Scientist: The target is the ribosomal silencing factor RsfS from Candidatus Kinetoplastibacterium.

Target sequence: MCIDKLQQNIIEILEDLKSQDIVILDTKSNTILFDKMIITTSSSNRHGRAIATNLYKTKNKLNKSIKIEGVENGDWIIVDLEDIVVHIMQKDYRDLYDLESLWNK

Starting nanobody, numbered straight along the chain: QVQLVESGGGLVQAGGSLRLSCAASGITISTYSMAWYRQDPGKQRALVARITEDGIIEYDDSVKGRFTISRDNAKNTVHLQMNSLKPEDTAVYYCNALRIREALAYWGQGTQVTVSS

This is the structural model for those sequences.
Amino acid sequence: MCIDKLQQNIIEILEDLKSQDIVILDTKSNTILFDKMIITTSSSNRHGRAIATNLYKTKNKLNKSIKIEGVENGDWIIVDLEDIVVHIMQKDYRDLYDLESLWNK
Amino acid sequence: QVQLVESGGGLVQAGGSLRLSCAASGITISTYSMAWYRQDPGKQRALVARITEDGIIEYDDSVKGRFTISRDNAKNTVHLQMNSLKPEDTAVYYCNALRIREALAYWGQGTQVTVSS
């Protein structure tokens, strides 16, 4: 599965689950980090965990190893799909850490 | 137990300089993105400067050219050299250690910087 198809599948899940403010960052050019980062806002810990669970359930379809961090707390959850890393963050956490500025400014 | 301890704050006249230091224990900062944040009363903490484990550096626009962040992995410390200080720089400054892939963050207790006109 190419990275664009993987991205499309992830975006569809995020949209279906009503996550907010989806941002896609191209991260491949300046680091040993993954090729893309997707950042989205969850409305609650439970909402963030639901998004992460749905992404995890698609691992066989996506043919990717999936690692999840932060699910216990739920305020900031990371779903690592190798080439793409998804950040599911409550608004306060997203504003505080401002990960977007590392790549767009 | 992880601990970040800031030092080097204080009172300084406008145009002066301060050097903030952050000493880490309980973690090895070489694998962390390190940052300085400031907090104004009644507001959320705001990023001032960040240096990644790879050495990528980011500054808030208001401090570019005046502040320099650096890290010393061997001493497990991070610094903020603050030059050409303005009264607007008055705030509590916090050290932050962040491991982005693990959603892991640690904070220091803060150090007061006060710039008089």

Every structure and every verdict on binding here is computed from a modelled interface, not measured.

Scientist: Take T28→I + T31→I + E58→K, two changes in CDR1 and one in CDR2. Would this design outcompete the starting one for the target?

Colleague: No, it is predicted to lose by a wide margin. In the starting design, E58 H-bonds to the target's S101 and packs on S101 and L102, though it also sits near D98, another negative charge. T28 and T31 have no steady contact with the target. Lysine should suit D98 better on charge alone, so charge doesn't explain the loss. The variant has no reliable modelled pose, and the three changes can't be separated.

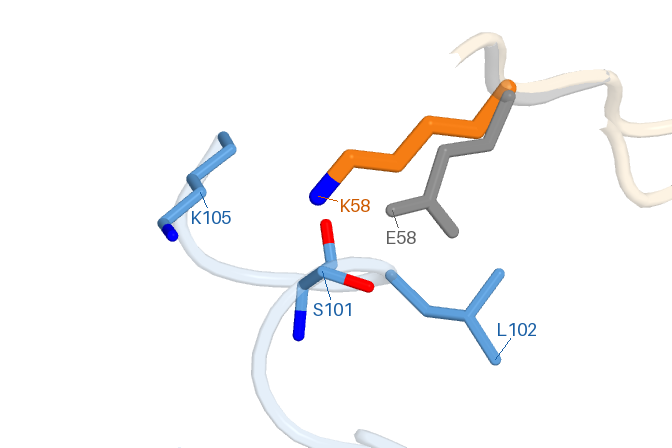
E58→K laid onto the earlier design's pose near target residues S101, L102 and K105, with the old side chain in gray, the new one in orange and the target's residues in blue. Dashes in these pictures mark polar contacts in a single prediction; only those that persist from model to model count as bonds in the text.

Scientist: So the starting design is still the running best. Now T52→S, in CDR2. Does it sacrifice binding strength?

Colleague: Yes, some predicted strength is sacrificed. T52 only grazes the target's L102. Serine lacks threonine's methyl group, so it probably offers that greasy leucine a little less. That is an inference, because the model doesn't settle on a pose for the serine version.

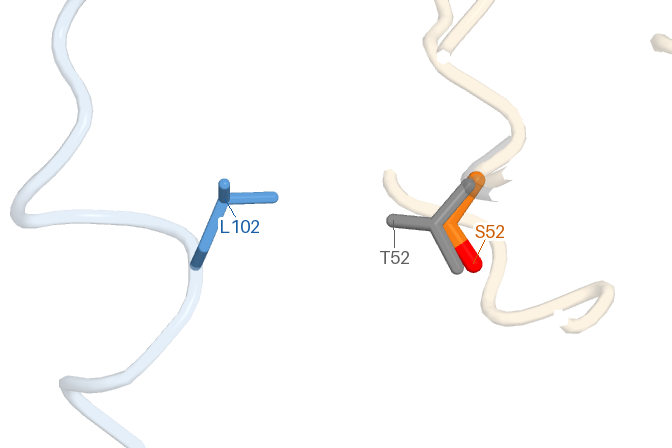
T52→S beside the target's L102.

Scientist: T52 stays, then. What about S33→I, in CDR1? Does it reduce binding to the target?

Colleague: No, it is predicted to increase it. S33 makes no steady contact, while I33 lightly touches the target's L102. Swapping a small polar side chain for a greasy one plausibly suits that leucine, though the new contact is slight. E58 also no longer registers as close to D98, which removes an unfavourable pairing of like charges. S33→I is carried forward.

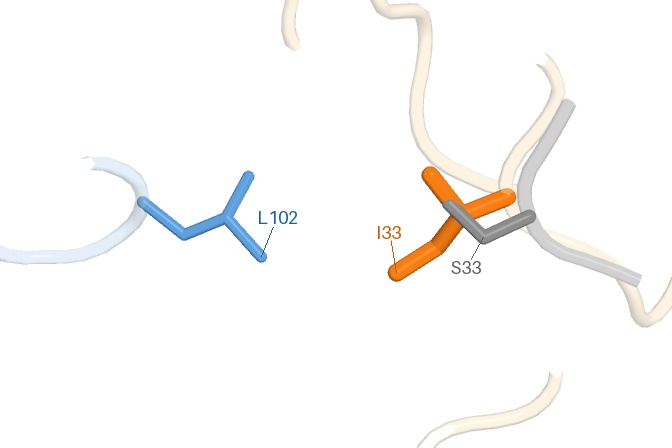
S33→I beside the target's L102.

Scientist: With I33 in the running best, try E58→F + N96→G + A103→L. That is one change in CDR2 and two in CDR3. Does the design improve, impair or maintain binding?

Colleague: It likely impairs it, and the predicted drop is large. E58 H-bonds to the target's S101, which phenylalanine's side chain cannot do. N96 only brushes Y97, and A103 packs on W76 and I78. There is no dependable pose for the variant, so the loss can't be assigned to any one change.

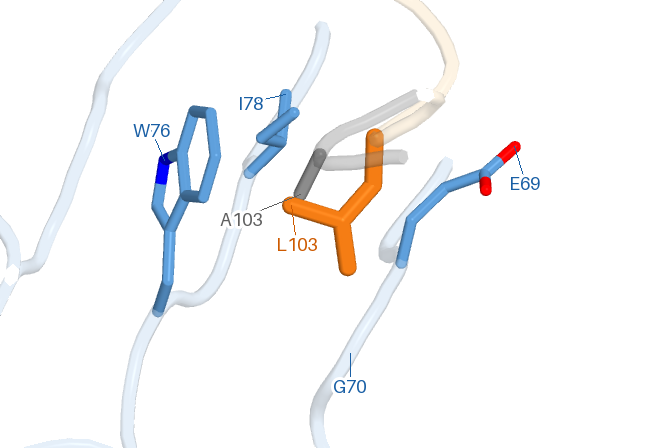
A103→L near target residues E69, G70, W76 and I78.

Scientist: The running best is unchanged. Next is I56→L in CDR2 with I100→L + R101→L in CDR3. Would this design outcompete it?

Colleague: Yes, it is predicted to win. I100 packs only on the target's L99. L100 packs on F34, M37, L99 and W103, and its backbone H-bonds to H87. R101 gives up a salt bridge with D80, but L101 keeps the packing on F34 and adds V85. L56 shifts its faint touch from K105 to L102. The likely reason is that greasy leucines suit this greasy patch, enough to outweigh the lost salt bridge. The three changes came together, so none earns the credit alone. All three are carried forward.

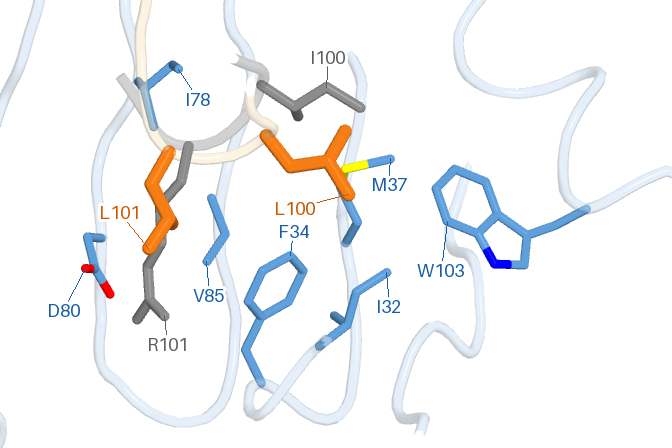
I100→L and R101→L among target residues I32, F34, M37, I78, D80, V85 and W103.

Scientist: From that new running best, try E58→L in CDR2 with A103→L + A105→W in CDR3. Does the design sacrifice binding strength?

Colleague: Yes, a great deal of it, by prediction. L58 still packs on the target's S101 and reaches K105, but the H-bond to S101 is gone. L103 keeps A103's contacts with E69, W76 and I78. W105 leaves Y97 for W76. Nearby, L100 loses F34 and its backbone H-bond to H87. The added bulk may be unsettling CDR3, though the trial can't say which change matters most.

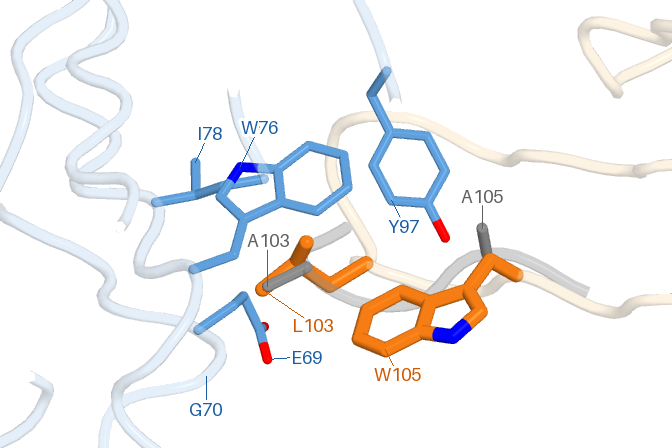
A103→L and A105→W near target residues E69, G70, W76, I78 and Y97.

Scientist: Those are dropped. Consider E58→Y in CDR2 with L101→Y + A103→W in CDR3. Does this reduce binding to the target?

Colleague: Yes, it is predicted to reduce it severely. W103 looks impressive: it packs on the target's E69, G70, N73, W76 and I78, and it H-bonds to the backbone of W76. Its own backbone also H-bonds to E69. But Y58 keeps only the packing on S101, without E58's H-bond, and Y101 loses V85. So extra contacts at 103 don't rescue the design, and the contacts don't show which change does the damage.

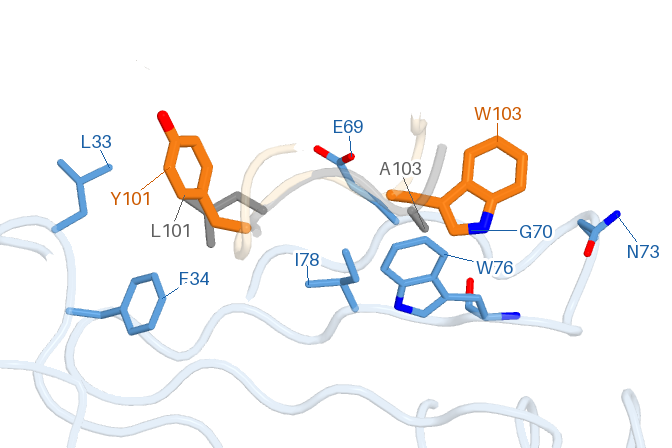
A103→W and L101→Y near target residues L33, F34, E69, G70, N73, W76 and I78.

Scientist: Then L101→F by itself, in CDR3. Does it improve, impair or maintain binding?

Colleague: It likely impairs it. L101 packs on the target's F34 and V85. F101 loses both and only skims E69 and I78. E58 also stops packing on S101. Phenylalanine is just as greasy but larger, so size is the likelier problem.

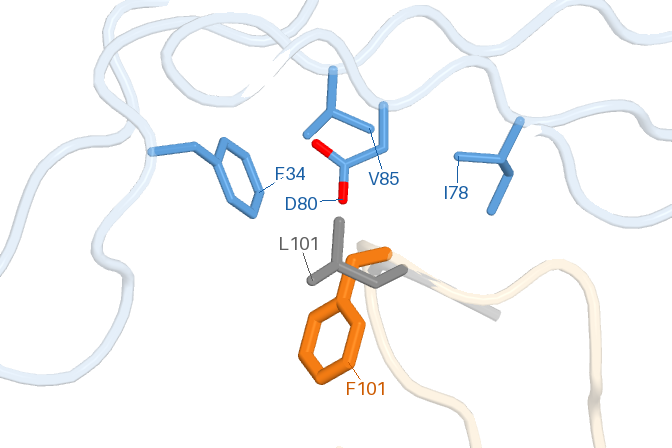
L101→F near target residues F34, I78, D80 and V85.

Scientist: L101 stays. Now L56→I in CDR2 with L98→Y + A103→L in CDR3. Would this design outcompete the running best?

Colleague: No, it is predicted to lose heavily. Y98 keeps L98's packing on the target's Y97 and L99. L103 still packs on W76 and I78 and adds G70. It no longer packs on E69, though its backbone now H-bonds there. I56 moves its light touch from L102 to N30, and E58 is again close to D98's like charge. These shifts are too mixed to explain so large a loss.

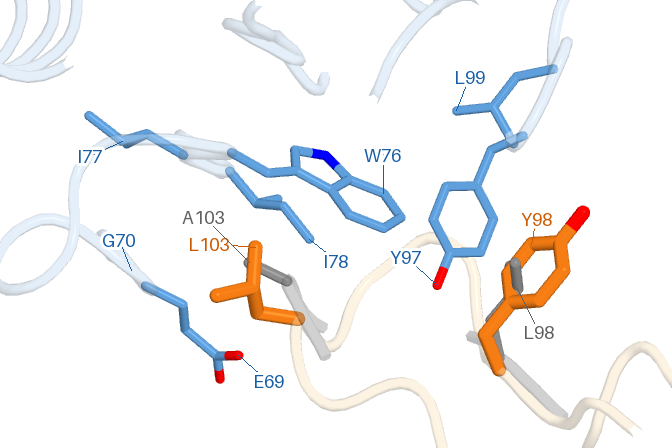
A103→L and L98→Y near target residues E69, G70, W76, I77, I78, Y97 and L99.

Scientist: Try R50→M, a single change in CDR2. Does it sacrifice binding strength?

Colleague: Yes, and the predicted sacrifice is large. R50's side chain H-bonds to the backbone of the target's Y97 and D98 and to S101, and it packs on L102. Methionine is uncharged and can't replace that set of H-bonds, which probably accounts for the fall. Its own pose is not predicted with confidence.

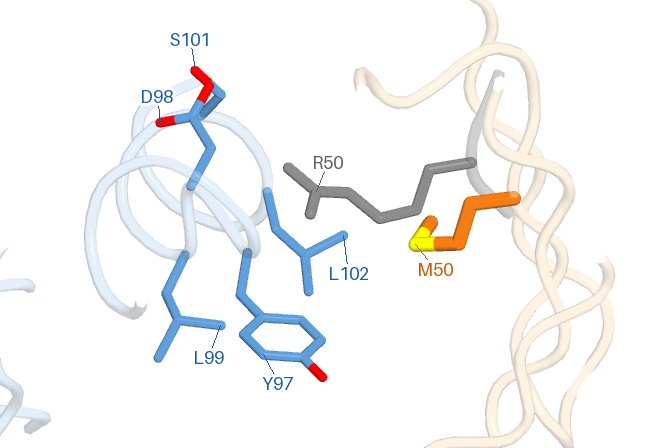
R50→M near target residues Y97, D98, L99, S101 and L102.

Scientist: R50 is kept. E58→I tests position 58 alone. Does it reduce binding to the target?

Colleague: Yes, it is predicted to reduce it. I58 packs on the target's S101 and L102, so it gains greasy contact. What it loses is E58's H-bond to S101, and isoleucine's side chain can't form one. That is the likeliest reason. In CDR3, L100 also loses its backbone H-bond to H87, and A103 no longer packs on E69.

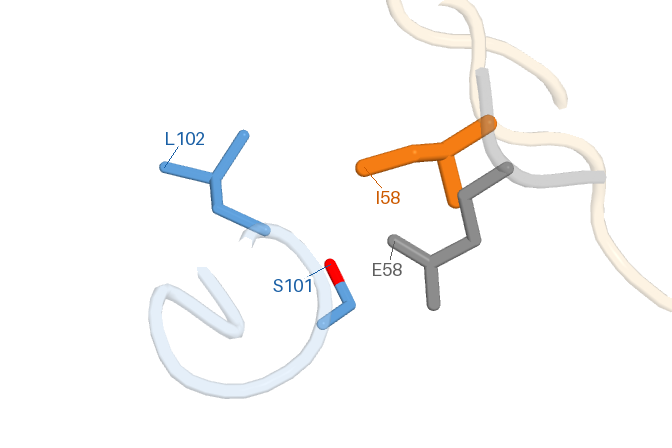
E58→I near target residues S101 and L102.

Scientist: E58 remains. Now L100→V + L101→R + E102→D, all in CDR3. Does this design improve, impair or maintain binding?

Colleague: It likely impairs it. V100 keeps only the target's L99, losing F34, M37, W103 and the backbone H-bond to H87. R101 regains the salt bridge with D80 but gives up F34 and V85. D102, like E102, makes only slight contact. The smaller valine probably fills the greasy patch less well, and the salt bridge doesn't make up the difference. The trial can't divide the loss among the changes.

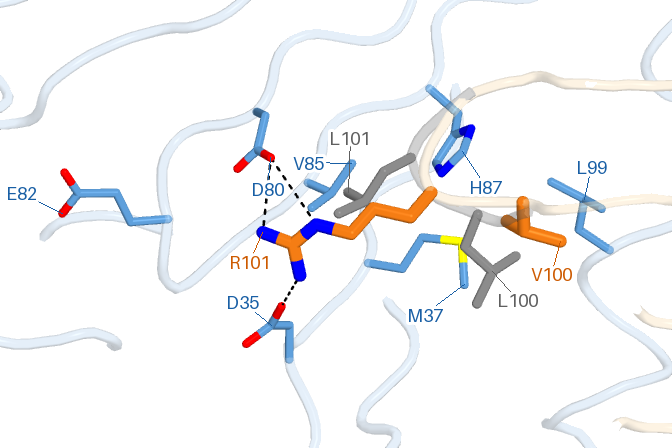
L100→V and L101→R near target residues D35, M37, D80, E82, V85, H87 and L99.

Scientist: What of L98→R, alone in CDR3? Would it outcompete the running best?

Colleague: No, it is predicted to fall far behind. L98 packs on the target's Y97 and L99. Arginine puts a positive charge where a greasy side chain was, which probably costs that packing. The model offers no trustworthy pose to confirm it.

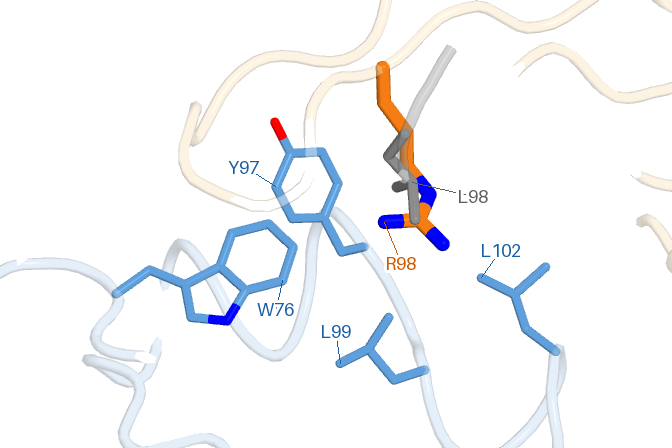
L98→R near target residues W76, Y97, L99 and L102.

Scientist: L98 stays. Back to CDR2 with D54→Y. Does it sacrifice binding strength?

Colleague: Yes, some is lost, by prediction. Yet Y54 keeps the same listed contacts as D54: an H-bond to the target's T31 and packing against it. The contacts therefore don't explain the result.

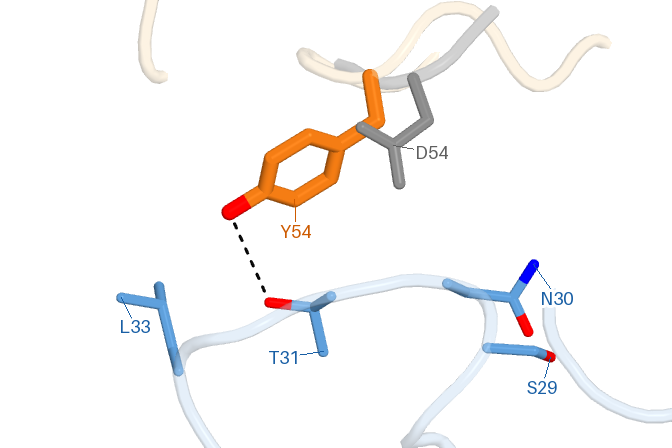
D54→Y near target residues S29, N30, T31 and L33.

Scientist: L100→W puts a large aromatic ring in CDR3. Does it reduce binding to the target?

Colleague: Yes, it is predicted to reduce it. W100 still packs on the target's F34, M37 and W103 and adds W76 and H87. It loses L99 and the backbone H-bond to H87. Elsewhere, Q44 lets go of L96, E58 stops packing on S101, and L101 loses V85. Tryptophan is probably too big to sit here without disturbing its neighbours.

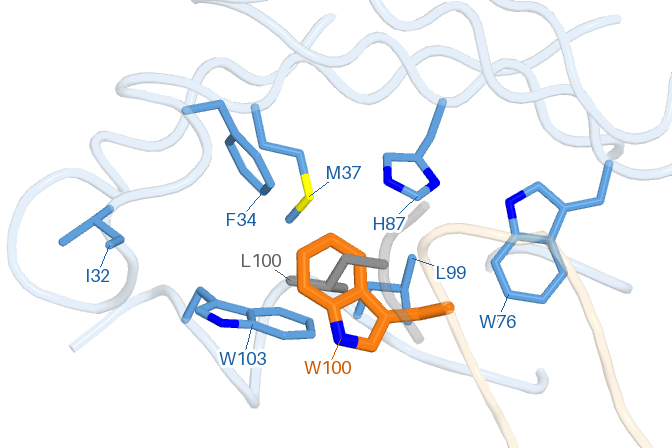
L100→W near target residues I32, F34, M37, W76, H87, L99 and W103.

Scientist: L100 is retained. Consider R50→K + D54→S in CDR2 with L100→F in CDR3. Does the design improve, impair or maintain binding?

Colleague: It likely impairs it, and badly. K50 keeps the H-bond to the target's S101 and the packing on L102, but loses the H-bonds to the backbone of Y97 and D98. S54 has no steady contact, so the link to T31 goes. F100 keeps L100's packing and adds W76, without the backbone H-bond to H87. The lost H-bonds probably matter, but their shares can't be separated.

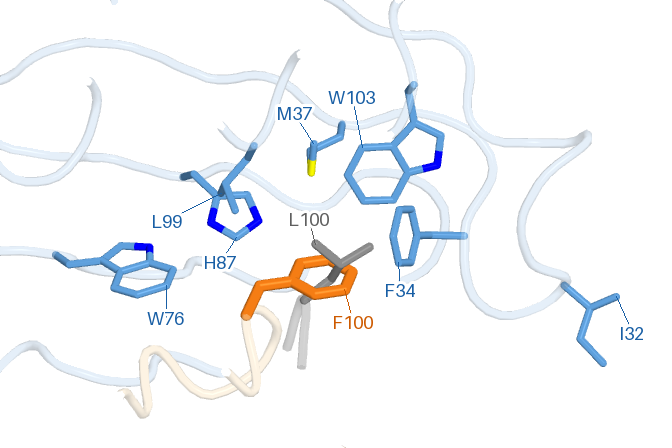
L100→F near target residues I32, F34, M37, W76, H87, L99 and W103.

Scientist: And A103→I, alone in CDR3? Would it outcompete the running best?

Colleague: No, it is predicted to lose. I103 keeps the target's E69, W76 and I78 and adds I77. But L100 loses F34 and its backbone H-bond to H87, and A105 loses Y97. The larger side chain seems to gain locally while upsetting the rest of CDR3.

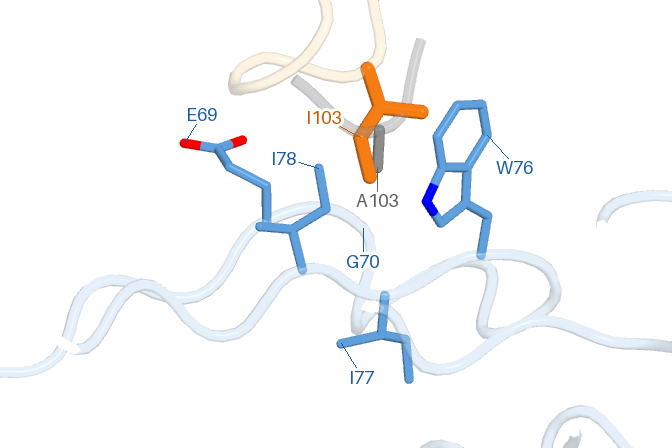
A103→I near target residues E69, G70, W76, I77 and I78.

Scientist: Which design stands at the end?

Colleague: The one with S33→I, I56→L, I100→L and R101→L. It is predicted to bind far better than the starting design, with moderate confidence in its interface.

Final nanobody: QVQLVESGGGLVQAGGSLRLSCAASGITISTYIMAWYRQDPGKQRALVARITEDGLIEYDDSVKGRFTISRDNAKNTVHLQMNSLKPEDTAVYYCNALRLLEALAYWGQGTQVTVSS

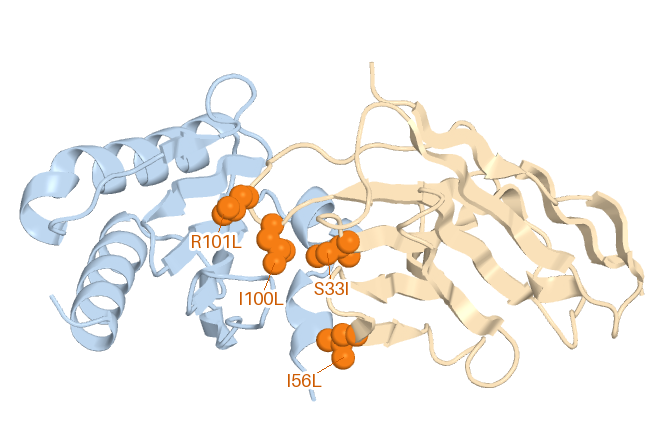
The whole final complex, with the target pale blue, the binder pale orange, and the side chains that differ from the start shown as orange spheres.

Scientist: What does this target want from a binder?

Colleague: The predictions favor greasy side chains of the right size in CDR3. Leucine at 100 and 101 faces the target's F34, M37, V85, L99 and W103. Tryptophan at 100 and phenylalanine at 101 each lose when tried alone. Position 98 also favors leucine against Y97 and L99, and a positive charge there is predicted to be costly.

Keep 103 small. Isoleucine loses alone, and the designs with leucine or tryptophan there lose too, though always alongside other changes. Alanine at 105 is the safer choice, but its tryptophan was only tried in company.

In CDR2, keep the polar anchors. R50 holds the backbone of Y97 and D98 as well as S101, and methionine can't replace it. E58 H-bonds to S101, and no replacement tried there helps, though only isoleucine was tested alone. Keep T52 and D54 too, although the reason at 54 is unclear.

In CDR1, isoleucine at 33 is favored near L102. Above all, don't judge a change by its own new contacts: several larger side chains gain them and still lose.